Biochemist: The target is the Na+-translocating membrane potential-generating system MpsC domain-containing protein from Cyanophyceae.

Target sequence: MSDNSEINTYPTAGQLERTLAQNIKALYREWFGSQPSQVDCHLLGNKIVILVKDVITPIEQLLLTTESFDLLVQIREVIDQVIRPKLQQLVEEISQVEVIKCLYNTALEYSYVGAILLLANPPTIRPTSKLGQNKD

Starting minibinder sequence: MEDEDEELYERIMEELEDMDPEEAMEEVLSELKSAFARLAYYAERGEEDEESEEEIRYLIRQIRVLADILEELEEAAEEEQ

The predicted pose of the binder on its target:
Amino acid sequence: MSDNSEINTYPTAGQLERTLAQNIKALYREWFGSQPSQVDCHLLGNKIVILVKDVITPIEQLLLTTESFDLLVQIREVIDQVIRPKLQQLVEEISQVEVIKCLYNTALEYSYVGAILLLANPPTIRPTSKLGQNKD
Amino acid sequence: MEDEDEELYERIMEELEDMDPEEAMEEVLSELKSAFARLAYYAERGEEDEESEEEIRYLIRQIRVLADILEELEEAAEEEQ
């Protein structure tokens, strides 16, 4: 099954998913000084599903312990305000496709963020079963 | 009566008005990251005295104001494009 695909600069689906997960972990480290224990990204046609585990930051844990719930609500709102647009930006940069809708939810009691990003089109991905053709 | 957020917003905006838009954006991002780093410092120490609580409240206010300013700067940059 010979294929004349010459798009060697596009990622495979797996590469796209791993690159996005790595960048999301780096985003958390950069902004909050800690990273989630696990980030799973799944490309499903024209959708990307992102699951982030252990999103509670150390300051939020302190505020929970001291029962400073008004401050906890305020800091989580700002954290999500910072993260949500940057998550969308990462997806657009890595997938090379516009995000037309982002569903984002934080389940703080489970230390979890779930997001589903609807893309304008499926991303262009490189097939994984063919010998690549490289042009100089 | 103006709340403390508005006073902080106006003070930060006055400082930024002497910068070009790119410098202002970089400064706000740097201040945001620094404020988050300081919050992490307090969380790691676990101190619960009144002085630490007051500083945590100030930092959260600062972060909230800076995040709003960042959104405004990003919107302004998009309109100039």

Structural biologist: Every structure and binding effect we discuss is computed rather than measured.

Biochemist: Round one combines F36H and L39Q in the binder's second helix with I63M in its third. What happens?

Structural biologist: F36 lies against the target's W31, F32, I75, V78 and I79, L39 meets target I59, and I63 meets target I75 and V78. The variant is predicted to bind worse, so the start remains the running best. It cannot be placed reliably on the target. Adding polarity against a hydrophobic surface may be responsible, but the three effects cannot be separated.

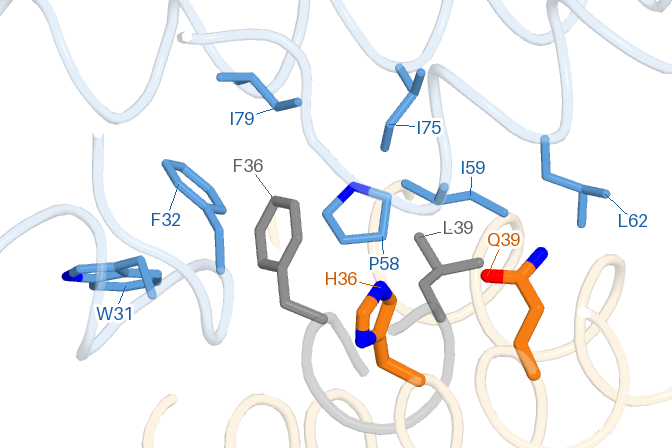
F36H and L39Q overlaid on the earlier pose, with old side chains gray, new ones orange and target residues, including W31, F32 and I59, blue. Dashes in these pictures mark polar contacts in a single prediction; a bond that most other predictions lack is treated as absent in the text.

Biochemist: What about L29Q, in the second helix?

Structural biologist: L29 rests against target W31. Computed binding goes up sharply, making this the running best. Glutamine hydrogen-bonds to target K86, and binder F36, E53 and I60 gain contacts with target V82, L71 and Q74, respectively. The amide probably suits this spot because it offers the lysine a polar partner, which leucine cannot.

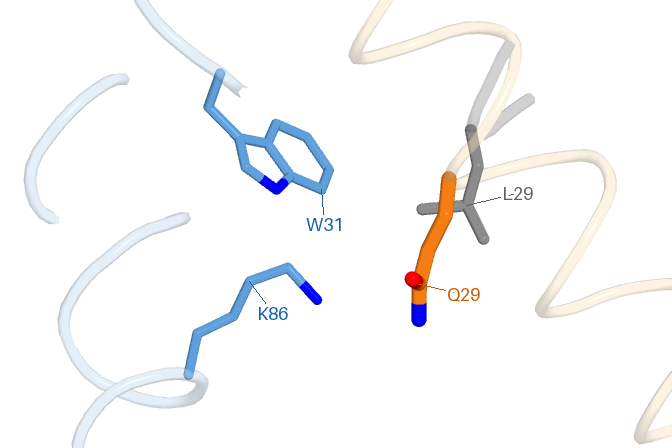
L29Q beside target W31 and K86.

Biochemist: How does L39M fare?

Structural biologist: In the running best, L39 touches target I59 and I75. The mutation is expected to hurt and is dropped. Methionine reaches the same residues, so the contacts do not explain the difference.

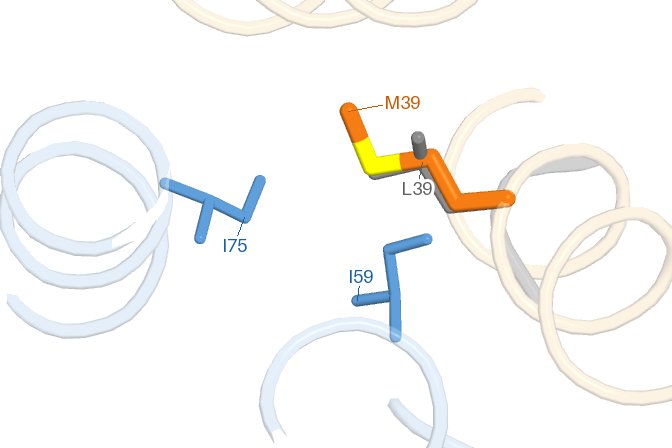
L39M with target I59 and I75.

Biochemist: And R64M, in the third helix?

Structural biologist: R64 leans on target V78. The calculation strongly disfavors the mutation, so arginine stays. No dependable binding arrangement emerges. Methionine is also long and can make nonpolar contacts, which suggests that arginine's charged tip matters.

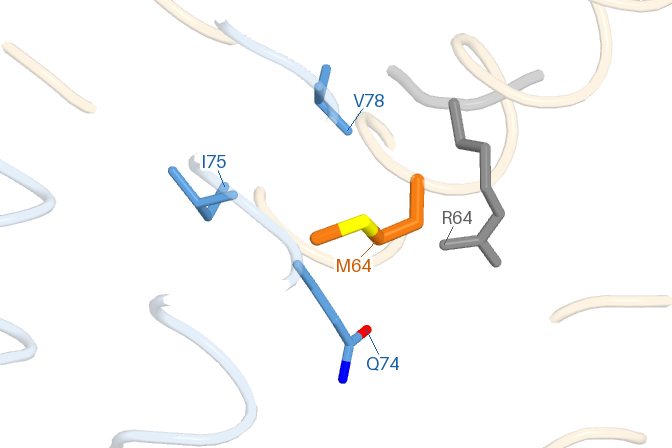
R64M near target Q74, I75 and V78.

Biochemist: Round five makes Q29Y, L32K and F36I together, all in the second helix. What follows?

Structural biologist: Q29 hydrogen-bonds to target K86, L32 touches target W31 and V82, and F36 contacts target W31, F32, I79 and V82. Computed binding goes down steeply, and none is kept. The variant's placement is uncertain. Losing the amide, putting a charge by hydrophobic residues and removing the ring at 36 could each contribute.

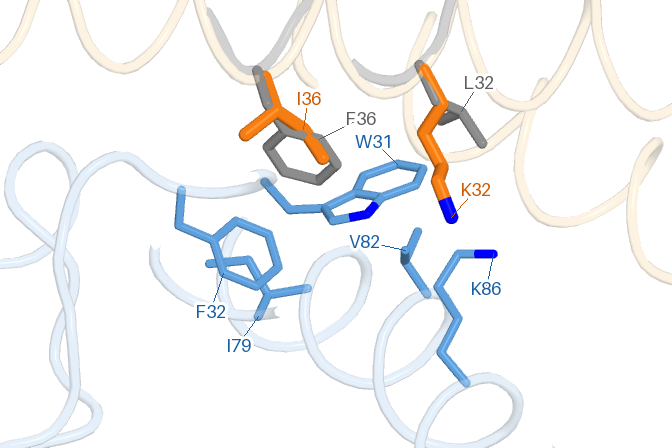
F36I and L32K overlaid on the earlier pose, with target W31, F32, I79, V82 and K86.

Biochemist: What does R64S do?

Structural biologist: It replaces the arginine lying against target V78. The variant is predicted to bind much worse and is set aside, with no trustworthy pose to inspect. Since neither methionine nor small, polar serine substitutes, the position may need both length and charge.

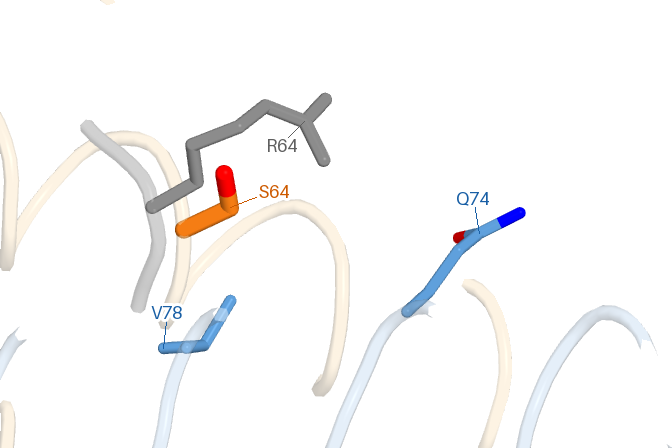
R64S beside target Q74 and V78.

Biochemist: How about L39A and A40N in the second helix, with E54R in the third?

Structural biologist: L39 contacts target I59 and I75, A40 only grazes target F32, and E54 has no consistent target partner. The combination is favored by the calculation and becomes the running best. N40 hydrogen-bonds to the target backbone at F32 and I59 and touches P58. A39 retains target I59, while R54 finds no stable partner.

Elsewhere, binder F36 trades target W31 and V82 for V78, binder A43 gains target L62, binder I63 gains target I75, and Q29 loses its bond to target K86. The backbone hydrogen bonds are a plausible source of the gain, though no mutation is isolated here.

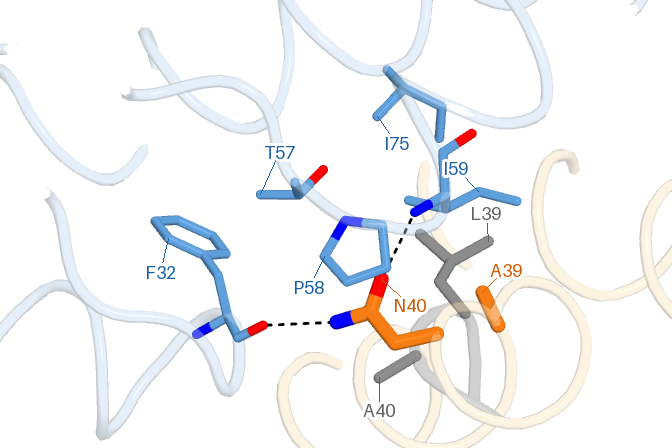
A40N and L39A among target F32, P58, I59 and I75.

Biochemist: Round eight combines Q29M and L32I with E74I, in the third helix. What is the result?

Structural biologist: Q29 and L32 both touch target W31, while E74 makes no lasting contact at this stage. The set is expected to hurt considerably and is discarded. With the binder's position unresolved, the cause is unclear, although two polar side chains become hydrophobic, and branched isoleucine generally suits helices less than leucine does.

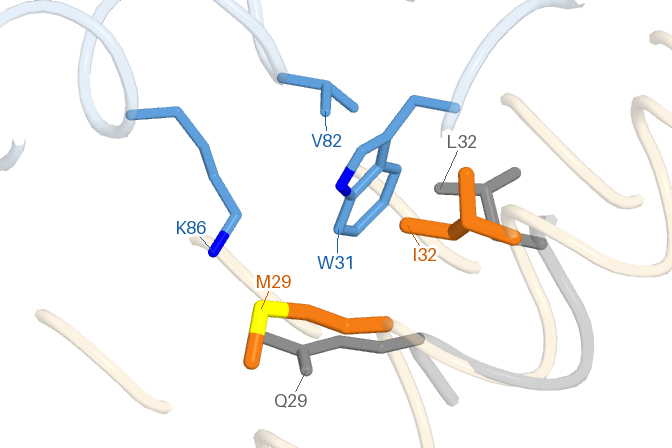
L32I and Q29M with target W31, V82 and K86.

Biochemist: What happens with F36N alone?

Structural biologist: F36 sits against target F32, V78 and I79. Computed binding drops a long way, so phenylalanine stays. Asparagine touches target F32 and hydrogen-bonds to its backbone, but no longer reaches V78 or I79. Binder I63 and A67 also lose target V78. Binder I56 gains target I59 and E74 forms a salt bridge with target K86, yet these apparently cannot replace a large ring covering the hydrophobic patch.

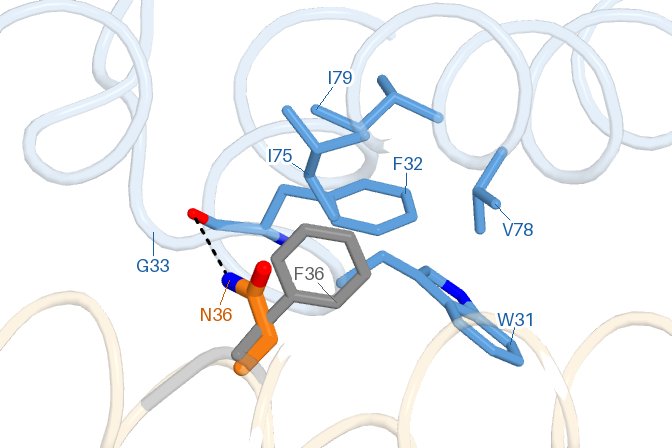
F36N amid target W31, F32, I75, V78 and I79.

Biochemist: And N40Y?

Structural biologist: N40 bonds to the target backbone at F32 and I59 and rests by P58. Tyrosine is heavily disfavored by the calculation and is not kept. It touches target G33 and P58, but the hydrogen bonds disappear, as does binder A43's contact with target L62. A compact amide seems to fit this exposed backbone better than a bulky ring.

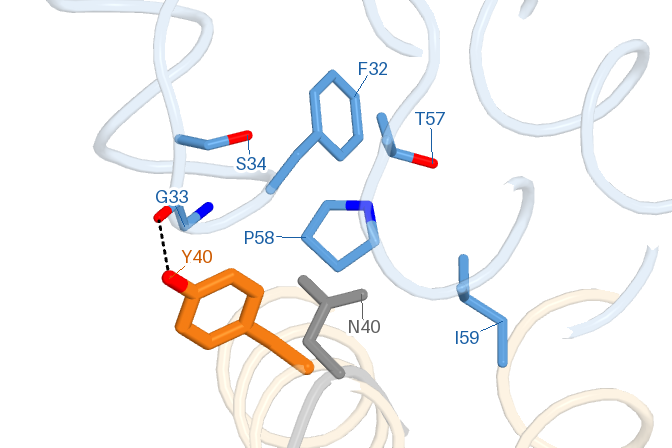
N40Y near target F32, G33, P58 and I59.

Biochemist: How does I63M do by itself?

Structural biologist: I63 contacts target I75 and V78. The variant is predicted to bind better and takes over as the running best. Methionine keeps those partners. Binder R57 gains a salt bridge to target D70, and binder I56 and I60 reach target I59 and Q74, respectively. Meanwhile, N40's bond to target I59 goes, along with the contacts of A43 with target L62 and A67 with target V78.

The flexible side chain may let the third helix settle differently. This mutation is also in round one's disfavored trio, so a combination can conceal a useful change.

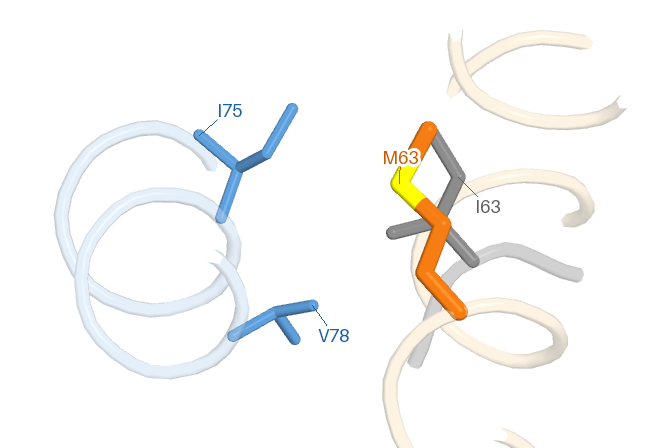
I63M against target I75 and V78.

Biochemist: What about K33I, in the second helix?

Structural biologist: K33 lies along target E30 and W31, forming a salt bridge with E30. Computed binding falls sharply, and lysine is retained. The binder shifts, bringing I33 against target W31, F32, V78, I79 and V82. Binder F36 leaves target V78 and meets T57 and I59, while Q29 and L32 lose target W31. The salt bridge probably helps hold the helix in register, whereas isoleucine competes for the patch F36 occupies.

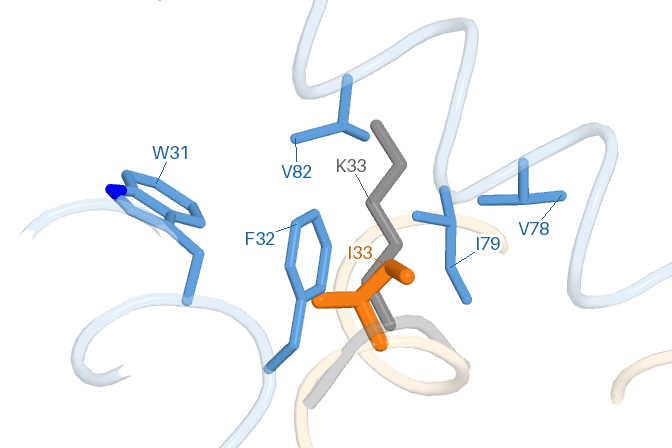
K33I with the old binder overlaid on the new pose, beside target W31, F32, V78, I79 and V82.

Biochemist: What comes of L70A, in the third helix?

Structural biologist: L70 just brushes target W31. The mutation is disfavored by the calculation, so leucine remains. Alanine has no persistent target contact, and the running best's salt bridges from R57 to target D70 and from E74 to target K86 are lost. Leucine may support the interface indirectly by positioning its helix.

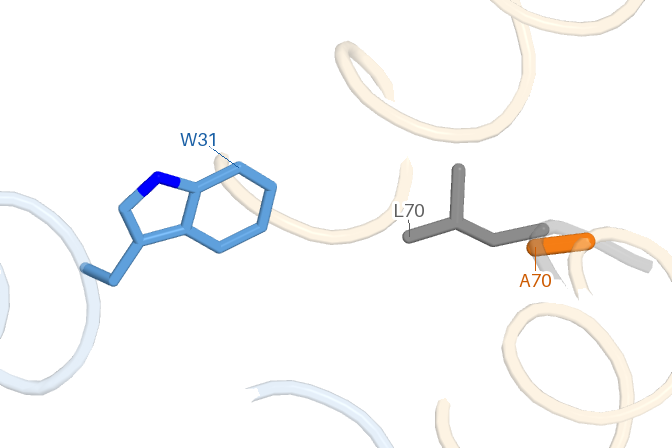
L70A beside target W31.

Biochemist: And E74V?

Structural biologist: E74 now touches target P85 as well as pairing with K86. The variant is predicted to bind far worse and is rejected. Valine makes no sustained contact, and binder I60 loses target Q74, though A43 regains target L62. Removing the negative charge opposite the lysine is the likeliest cost.

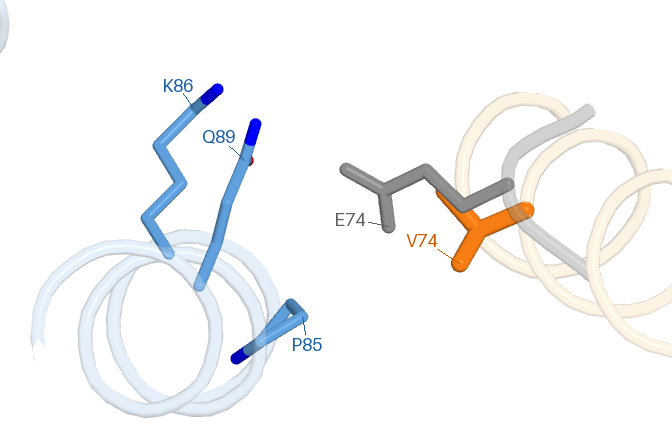
E74V with target P85, K86 and Q89.

Biochemist: What does Q29L, restoring the starting residue, do?

Structural biologist: In the running best, Q29 touches target W31 and again hydrogen-bonds to K86. Computed binding goes down, so glutamine stays. Leucine keeps the tryptophan contact but cannot make the hydrogen bond. Although F36 regains target W31, E74 loses its salt bridge to target K86 and N40 its bond to target F32. As in round two, the amide appears to be what counts.

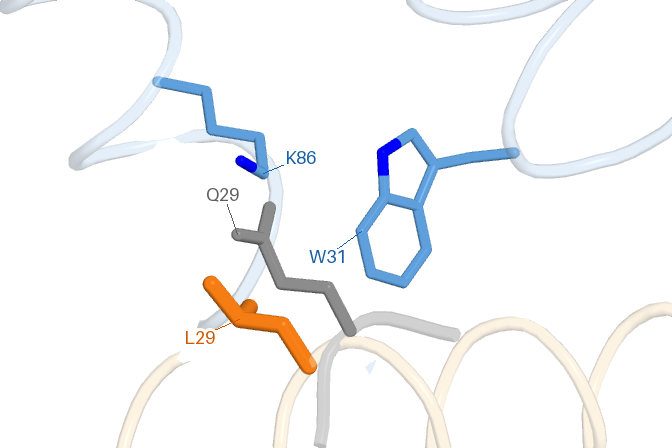
Q29L near target W31 and K86.

Biochemist: How about F36Q and N40S, with G46S in the loop after the second helix?

Structural biologist: F36 contacts target F32, I75, V78 and I79. N40 bonds to the backbone of target F32 and touches P58, and G46 scarcely reaches target L62. The trio is expected to hurt greatly, leaving the running best unchanged. No reliable complex is predicted. The earlier single mutations make the losses of F36 and N40 plausible causes, while the share of G46S is unknown.

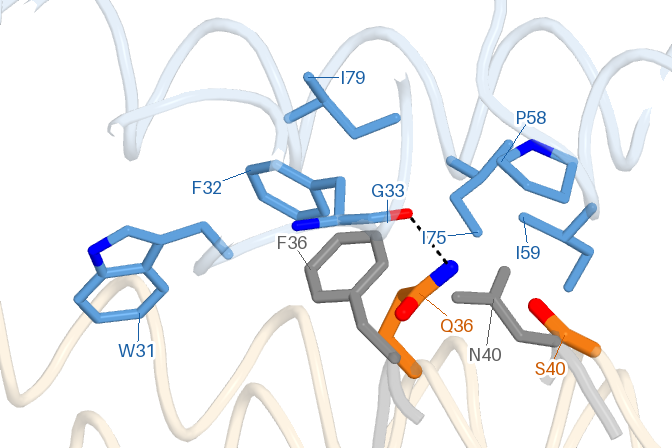
F36Q and N40S among target F32, P58, I59, I75 and I79.

Biochemist: Which design is best overall?

Structural biologist: The one from round eleven, carrying L29Q, L39A, A40N, E54R and I63M. It is predicted to bind far better than the start, and its interface is modelled with confidence.

Final sequence: MEDEDEELYERIMEELEDMDPEEAMEEVQSELKSAFARANYYAERGEEDEESEREIRYLIRQMRVLADILEELEEAAEEEQ

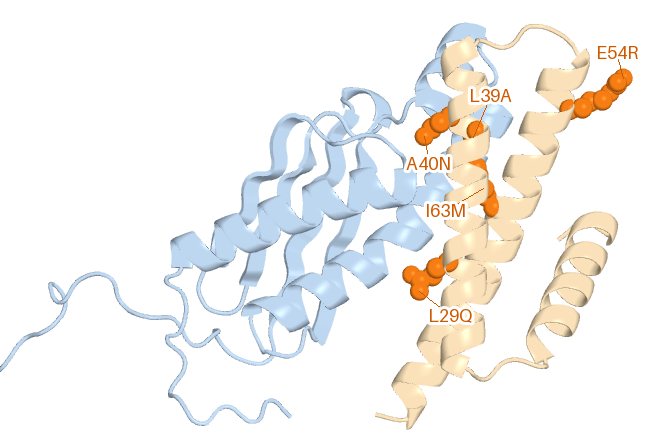
The whole final complex, with the target pale blue, the binder pale orange and side chains that differ from the start as orange spheres.

Biochemist: So what does this target want from a binder?

Structural biologist: The predictions favor a hydrophobic center with specific polar partners around it. In the center, that means phenylalanine at binder position 36 against target F32, I75, V78 and I79, methionine at 63 and isoleucine at 60 by target I75, and leucine at 32 by target W31.

Around it, they favor amides at binder positions 29 and 40, for target K86 and the backbone of target F32, with alanine accommodated at 39. They also favor matched charges: binder K33 with target E30, binder E74 with target K86, and binder R57 with target D70, though that last pair is never directly mutated. Binder R64, against target Q74 and V78, and L70 both appear worth keeping, and binder A67, D68 and E71 supply modelled hydrogen bonds to target Q81.

The predictions argue against a small polar residue at 36, a bulky ring at 40, methionine at 39, and hydrophobic replacements at 29, 33, 64 or 74, even where hydrophobic target surface lies close by.